User: A lone tryptophan sits in the binding site on FliS, a flagellar protein from Alphaproteobacteria. I have that target and a 92-residue minibinder.

Target: MTATASTVRATGLYRRLQNESRAAAADPVELVTMLYDELETAVGVLEAMVRQGQRISATEPAHRARAILIGLDVNLDHDKGGDVAAALSRVYRSMRRKLDDAVAANSADALAELLEGIQTISAAWRQLR

Starting binder: MKERFYEKFDVLLENGEDKEVIRRVAEELKEEGAPPEDYEPYEKVLNYDEEDDEEFENLSDEEFDELVEEAVKKLIEEVGDEEEIAKIFGLD

Here is the predicted structure of the unmutated complex.
Amino acid sequence: MTATASTVRATGLYRRLQNESRAAAADPVELVTMLYDELETAVGVLEAMVRQGQRISATEPAHRARAILIGLDVNLDHDKGGDVAAALSRVYRSMRRKLDDAVAANSADALAELLEGIQTISAAWRQLR
Amino acid sequence: MKERFYEKFDVLLENGEDKEVIRRVAEELKEEGAPPEDYEPYEKVLNYDEEDDEEFENLSDEEFDELVEEAVKKLIEEVGDEEEIAKIFGLD
Repeated sequence: MTATASTVRATGLYRRLQNESRAAAADPVELVTMLYDELETAVGVLEAMVRQGQRISATEPAHRARAILIGLDVNLDHDKGGDVAAALSRVYRSMRRKLDDAVAANSADALAELLEGIQTISAAWRQLR
Repeated sequence: MKERFYEKFDVLLENGEDKEVIRRVAEELKEEGAPPEDYEPYEKVLNYDEEDDEEFENLSDEEFDELVEEAVKKLIEEVGDEEEIAKIFGLD
């Protein structure tokens, strides 16, 4: 076993936002917005793939969308975030379930419904800037 | 702390389907003496699929929309700035 937290580091979101010791530069709203953008993109790709006749089980966008939803949920601070964190947790868990069901059913309509929910919350985050 | 938050997402994006890697990361953070907020999210991931919540198993589209609307309402009413967003995700 050779992997550590520091050695499993990957390219992508981490490196774009803040992968250096200059920790004060990143804005929490920018981080959350970037995560929602990545989630919207992944789910949108999945919907398009299904409408084009492709199967989406075990595809990279499916894994990516799922990882983002789980990551958002497990990183919530319920002590400091209170009722907001609780409400967000219920949403992220419901979205993860809808994603898993939509992928298993290969359903474009289910993915479209999920995407609409994601976009609704994303718009709310953007208003808080 | 912000670096640890970003790191968690990168680890999950690259390795989220490999529970062995996720467990190893959590163990190494514990061995390094990291605080619980650095490793507990990984432990939650390890049990995520095994803790089905009946509340979410058969949600109708209307029930899903209500959950989304409630979260939006709380965000708009209770979160006024970046500092409060930081608190929700433990970034302060």

How does the binder sit against it?

Reply: The binder's fourth and fifth helices meet the target's Trp125 and nearby hydrophobic residues, while its first and third lie along the stretch around the target's Val74. Every structure and binding effect here comes from computational prediction, with nothing measured.

User: Is V68I in the binder expected to enhance or reduce affinity?

Reply: Neither, so the starting design stays. Binder Val68 rests against the target's Thr120 and Ile121, and isoleucine also reaches Gly117. There seems to be room for the extra carbon but little reward.

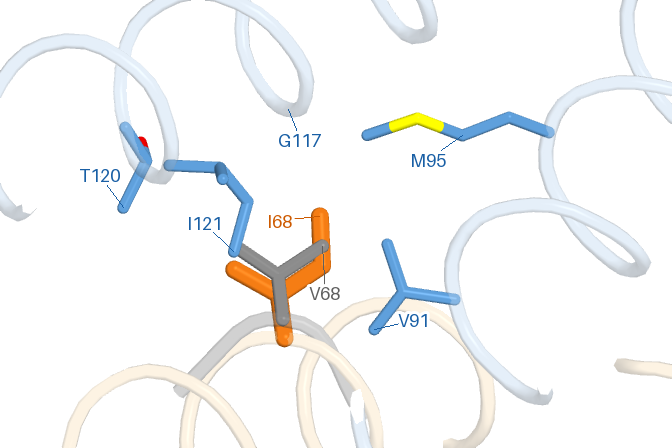
V68I near target Gly117, Thr120 and Ile121, with the old side chain gray, the new one orange and target residues blue. The close-ups each come from a single predicted structure, whose polar contacts are dashed; some don't hold up in repeat predictions, and the text doesn't count them.

User: Rate D49E/V68A/I85T/I88K as positive, negative or null for affinity.

Reply: Strongly negative, by prediction, so it is dropped. In the binder, Glu49 loses aspartate's salt bridge to target Arg66, Ala68 only grazes target Val91 and Ile121, and Thr85 keeps target Trp125 but loses Val29 and Leu128. Binder Lys88 gives up contact with target Val84 and a backbone hydrogen bond to Asp77. Thinner hydrophobic packing is a plausible cause, though no single replacement can be blamed.

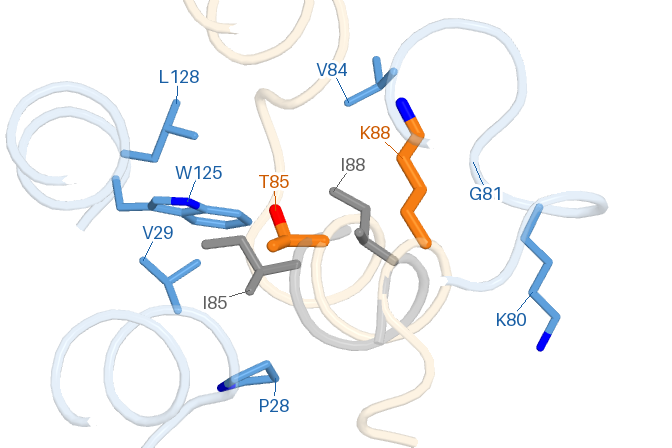
I88K and I85T near target Val29, Val84, Trp125 and Leu128.

User: Characterise the binding outcome of D52E/V79G.

Reply: Predicted binding is about unchanged, and neither is kept. Binder residue 52 moves its salt bridge from target Arg97 to Arg93, while binder Glu57 picks up Arg97. Binder Gly79 loses valine's contacts with target Val84 and Leu128. Either these loop positions are forgiving or the effects cancel.

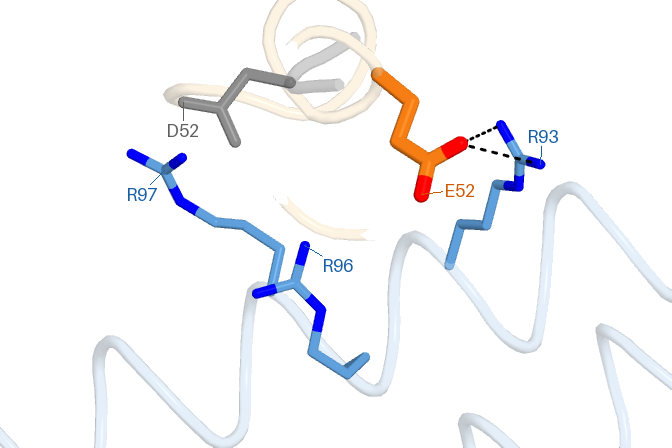
D52E beside target Arg93, Arg96 and Arg97.

User: True or false: I85V would boost affinity.

Reply: True, predicted affinity goes up, making this the best design so far. Isoleucine in the binder's fifth helix touches target Val29, Trp125 and Leu128; valine keeps the first two and trades Leu128 for Pro28. A shorter side chain that is still hydrophobic may let the helix settle more comfortably.

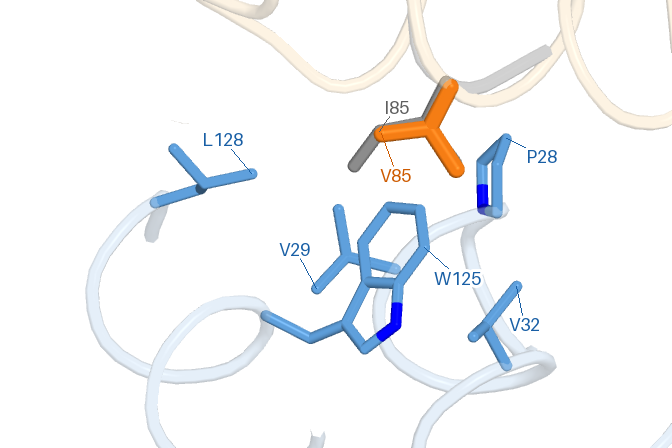
I85V among target Pro28, Val29, Trp125 and Leu128.

User: With Val85 in the binder, tell me what E17L/E78L does to affinity.

Reply: It leaves computed affinity about level and is set aside. Binder residue 17 shifts from target His63 to Ala67. Binder Leu78 removes a negative charge near target Asp83, but only brushes Val84 and Leu128, so any relief from repulsion may be offset by weaker packing.

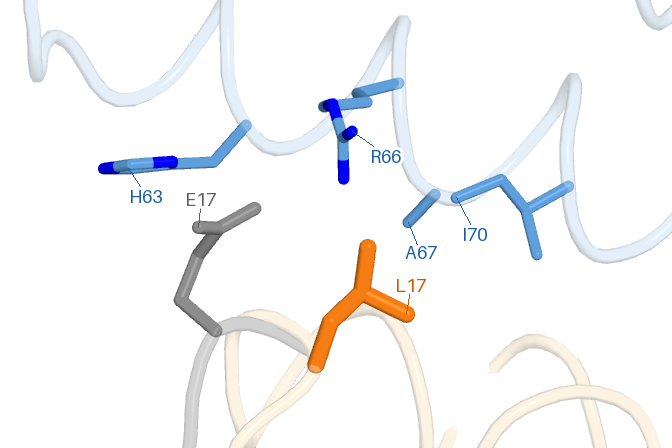
E17L near target His63 and Ala67.

User: Is P41E/F89Y harmful or helpful to the complex?

Reply: Harmful, in the prediction, so it is discarded. Binder residue 41 touches target Val74 either way. Binder Phe89 sits among target Val32, Leu72, Leu76 and Trp125; tyrosine keeps these and adds hydrogen bonds to Tyr92 and the Leu72 backbone. Those bonds may not repay burying a hydroxyl in an oily pocket, though losing the binder's proline could also matter.

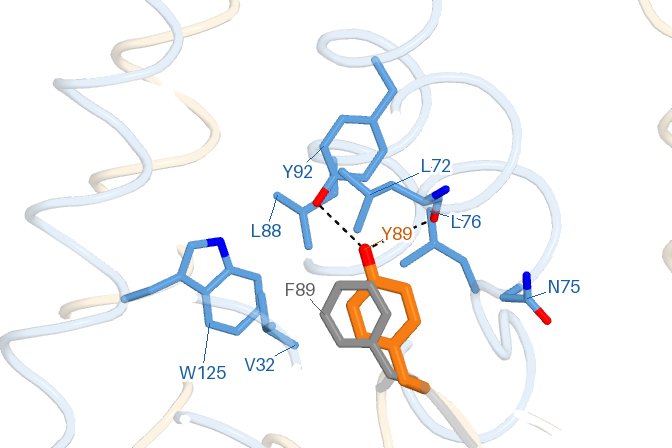
F89Y among target Val32, Leu72, Leu76, Tyr92 and Trp125.

User: Is K8A/Y42H/L67M/A71G expected to enhance or reduce affinity?

Reply: It is expected to reduce it sharply, and is rejected. Binder positions 8 and 42 have little or no target contact before or after. In the binder's fourth helix, Leu67 and Ala71 lie against target Arg90 and Ala87 respectively, which methionine and glycine only skim. Glycine also tends to destabilise helices, so that helix may be loosening, but the four effects cannot be separated.

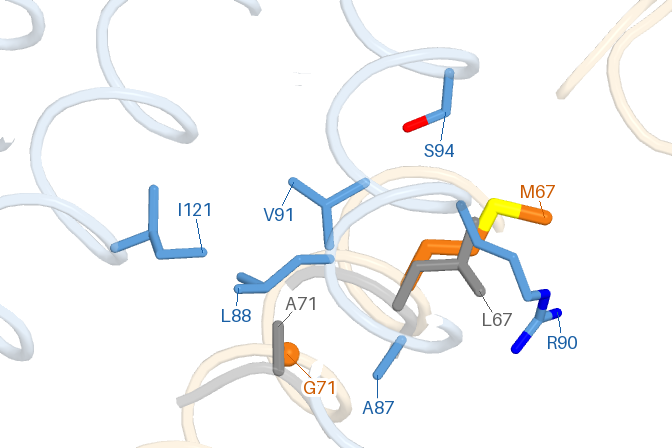
L67M and A71G facing target Ala87, Arg90 and Val91.

User: Rate F5L/E7Y/F56K/E82M for affinity.

Reply: Negative, most likely, so it goes no further. Binder Leu5 touches target Leu31 instead of Leu35 and Asn75, and binder Tyr7 forfeits a salt bridge to target Arg9. Binder Phe56 lies across target Arg90, Arg93 and Ser94, whereas lysine, probably repelled by the arginines, finds no lasting contact. Binder Met82 keeps its contacts and removes a like charge beside target Asp27, but any benefit appears outweighed.

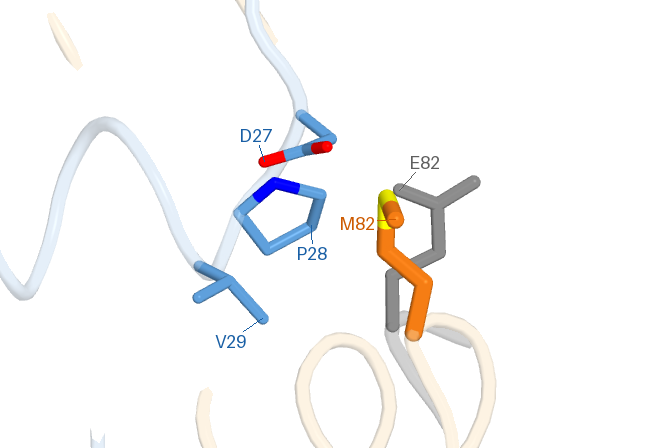
E82M beside target Asp27, Pro28 and Val29.

User: What is the binding outcome of V11T/L91Y?

Reply: Impaired binding is predicted, and the pair is left behind. Binder residue 11 goes from no lasting contact to a faint one with target Arg9. Binder Leu91 covers target Pro28 and Leu31, while tyrosine holds only Pro28. The rigid ring may fit this patch less well, though it is not tested alone.

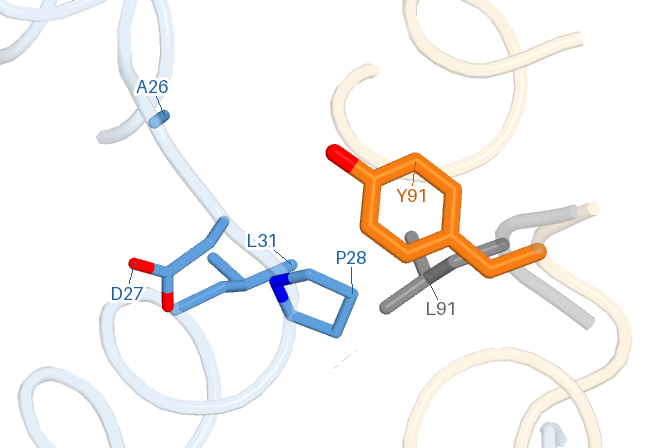
L91Y near target Pro28 and Leu31.

User: True or false: E3Y/D10L/E57W/D92Q would boost affinity.

Reply: False; modelled affinity stays level, and none is adopted. Binder Tyr3 and Trp57 merely graze the target, while binder Leu10 gains contact with target Leu13. Binder Gln92 turns a salt bridge with target Lys80 into a hydrogen bond. Large rings seem to offer little where they remain mostly unburied.

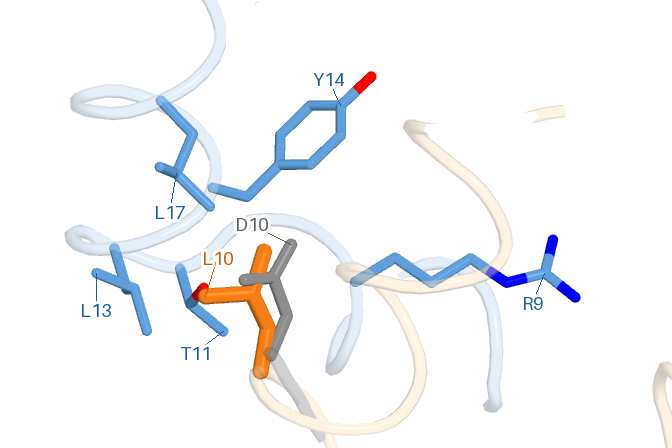
D10L near target Leu13 and Tyr14.

User: Tell me what E17K does to affinity.

Reply: It leaves the prediction about where it is, so the binder keeps Glu17. Both side chains rest against target His63, which suggests that charge matters little at this loop position.

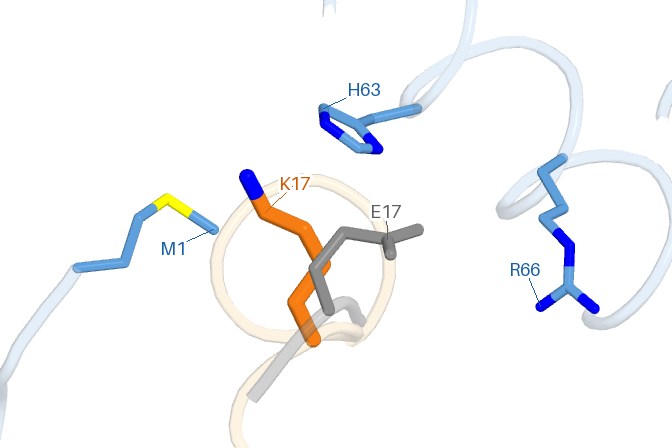
E17K near target His63 and Arg66.

User: Is K74A/G90K harmful or helpful?

Reply: It is predicted to be harmful and is not retained. Binder Lys74 spans target Asp83, Val84 and Ala87, but alanine reaches only Val84. Binder Lys90 makes firmer contact with target Asp77 than glycine does. The cost could come from shortening the first side chain or from losing a glycine that helps the loop turn.

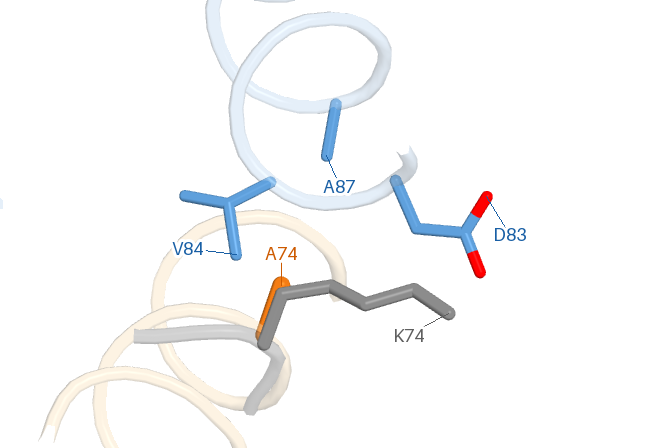
K74A opposite target Asp83, Val84 and Ala87.

User: Should E57N/E78P enhance or reduce affinity?

Reply: It is expected to reduce it, so it is dropped. Binder Asn57 gains a hydrogen bond to target Arg97, but binder Pro78 loses target Val84, and neighbouring Val79 also comes away. Proline probably distorts the end of the fourth helix, which could cost more than removing the charge near target Asp83 gains.

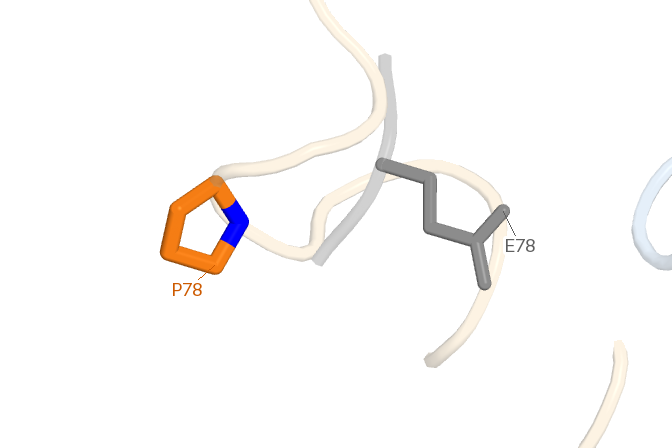
E78P, with the old binder laid onto the new pose and no target residue close enough to be drawn.

User: Rate Y6L/E57K as positive, negative or null.

Reply: Positive, by prediction, and it becomes the best design so far. Binder Tyr6 touches target Ala23 and Leu31; leucine keeps Leu31 and meets Tyr14, as binder Asp10 and Leu13 now do too. The smaller side chain may let the first helix seat better. Binder Lys57 lies against target Arg97 despite their like charges, so the contacts do not explain its share, if any.

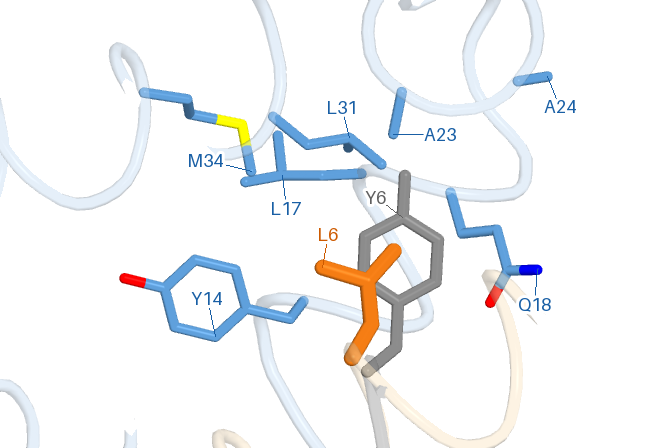
Y6L among target Tyr14, Ala23 and Leu31.

User: Building on that, characterise the outcome of F9M/L75I/E78N/L91M.

Reply: Computed binding improves, and all four join the best design so far. Binder Met9 keeps target Leu35 and Gly71 but leaves Ile68 and Leu72, with binder Leu13 taking up Ile68. Binder Ile75 stays against target Trp125 and exchanges Leu88 for Ala124. Binder Asn78 keeps target Val84 without a like charge near Asp83, and binder Met91 still covers target Pro28 and Leu31. Better fit and less repulsion are plausible, but the credit belongs to the group.

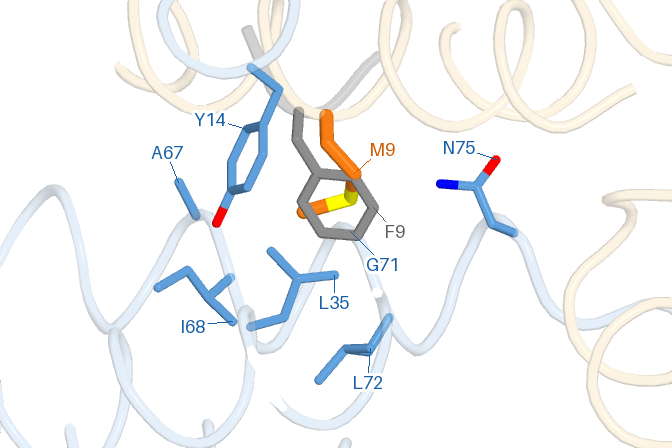
F9M near target Leu35, Ile68, Gly71 and Leu72.

User: True or false: adding L67I would boost affinity.

Reply: False; predicted affinity stays level, so the binder keeps Leu67. Isoleucine holds target Arg90 and adds Val91, but binder Ala71 loses Val91, and binder Lys74 loses a salt bridge to target Asp83. The contacts seem simply to be redistributed.

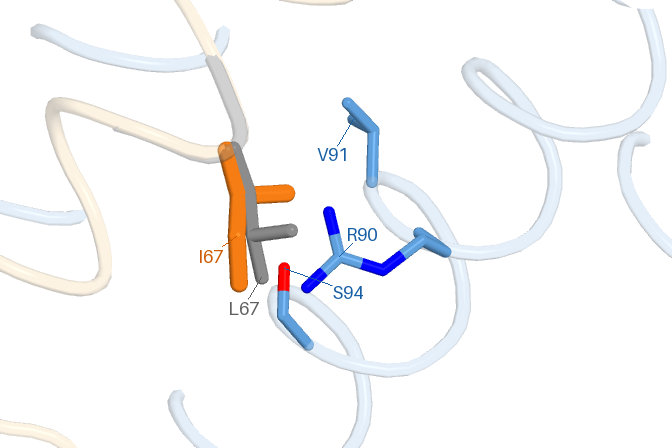
L67I facing target Arg90, Val91 and Ser94.

User: Tell me what E28L/Y48E/K74H/G90Q does to affinity.

Reply: It lowers predicted affinity greatly and is rejected. Binder Tyr48 lies against target Ile70, Val74, Arg93 and Arg96 and hydrogen-bonds to Asp73; glutamate offers only a salt bridge to Arg96. Binder Leu28 and His74 lose salt bridges to target Arg9 and Asp83 respectively. Binder Gln90 gains hydrogen bonds to the target backbone at Asn75 and Leu76. The missing tyrosine is a likely contributor, though it is not isolated.

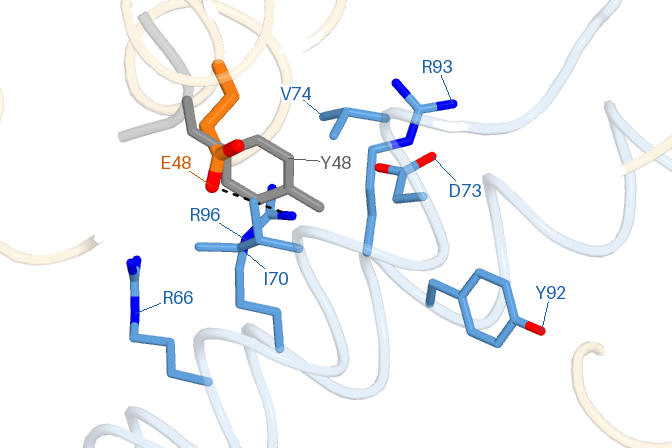
Y48E near target Ile70, Asp73, Val74 and Arg96.

User: Is E17G/V45A/N78E/M91L harmful or helpful?

Reply: Harmful, as modelled, so it is not kept. Binder Gly17 loses target His63, and binder Ala45 scarcely reaches target Val74. The other two restore starting residues: Glu78 brings back the like charge near target Asp83, while Leu91 has the same partners as methionine. Lost packing and renewed repulsion may both contribute.

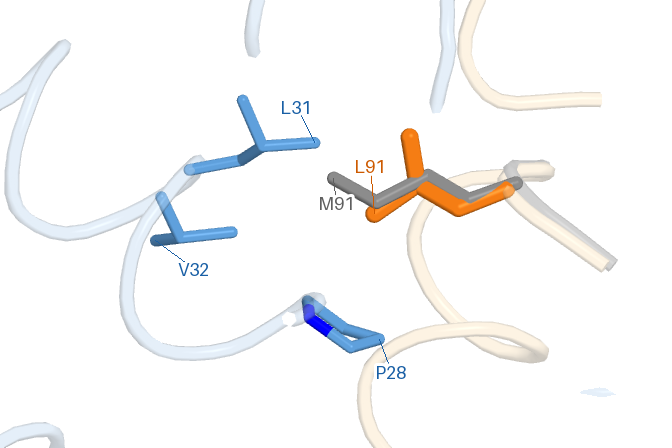
M91L beside target Pro28, Leu31 and Val32.

User: Which design comes out best overall, and what does this target want?

Reply: The best carries Y6L/F9M/E57K/L75I/E78N/I85V/L91M. It is predicted to bind far better than the starting design, with a confidently modelled interface.

Final binder: MKERFLEKMDVLLENGEDKEVIRRVAEELKEEGAPPEDYEPYEKVLNYDEEDDEEFKNLSDEEFDELVEEAVKKIIENVGDEEEVAKIFGMD

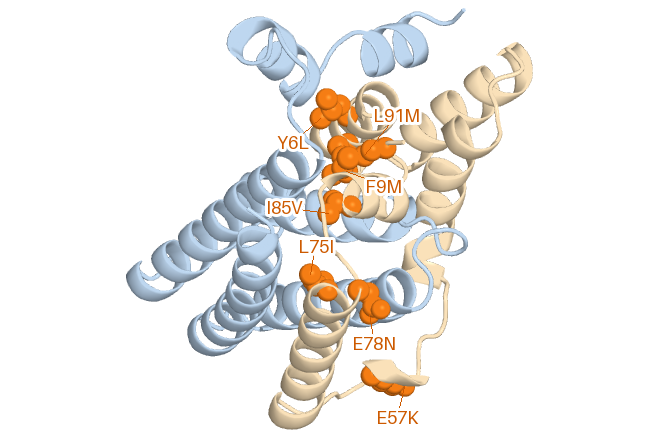
The final complex, with the target pale blue, the binder pale orange and side chains that differ from the start as orange spheres.

The predictions favor well-fitted hydrophobic side chains over sheer bulk. Around target Trp125, they favor binder Val85, the only gain from a single replacement, along with Ile75 and Phe89. Valine or isoleucine suits binder position 68 against target Ile121, and leucine or isoleucine suits 67 against target Arg90. Around target Leu31 and Leu35, the favored binder has Phe5, Leu6, Met9 and Met91.

Where the target is charged, the predictions favor binder aromatics lying along its arginines, at Tyr48 and Phe56, and binder Lys74 with neutral Asn78 near target Asp83. These preferences come from grouped replacements and are less certain. Binder loop positions 17 and 57 accept either charge.

The predictions argue against glycine or proline in the binder's fourth helix, alanine at packed positions 45, 68 and 74, and polar groups at 85 or 89, again on grouped evidence. New hydrogen bonds appear in several variants predicted to bind worse, so they are no reason to give up a close hydrophobic fit.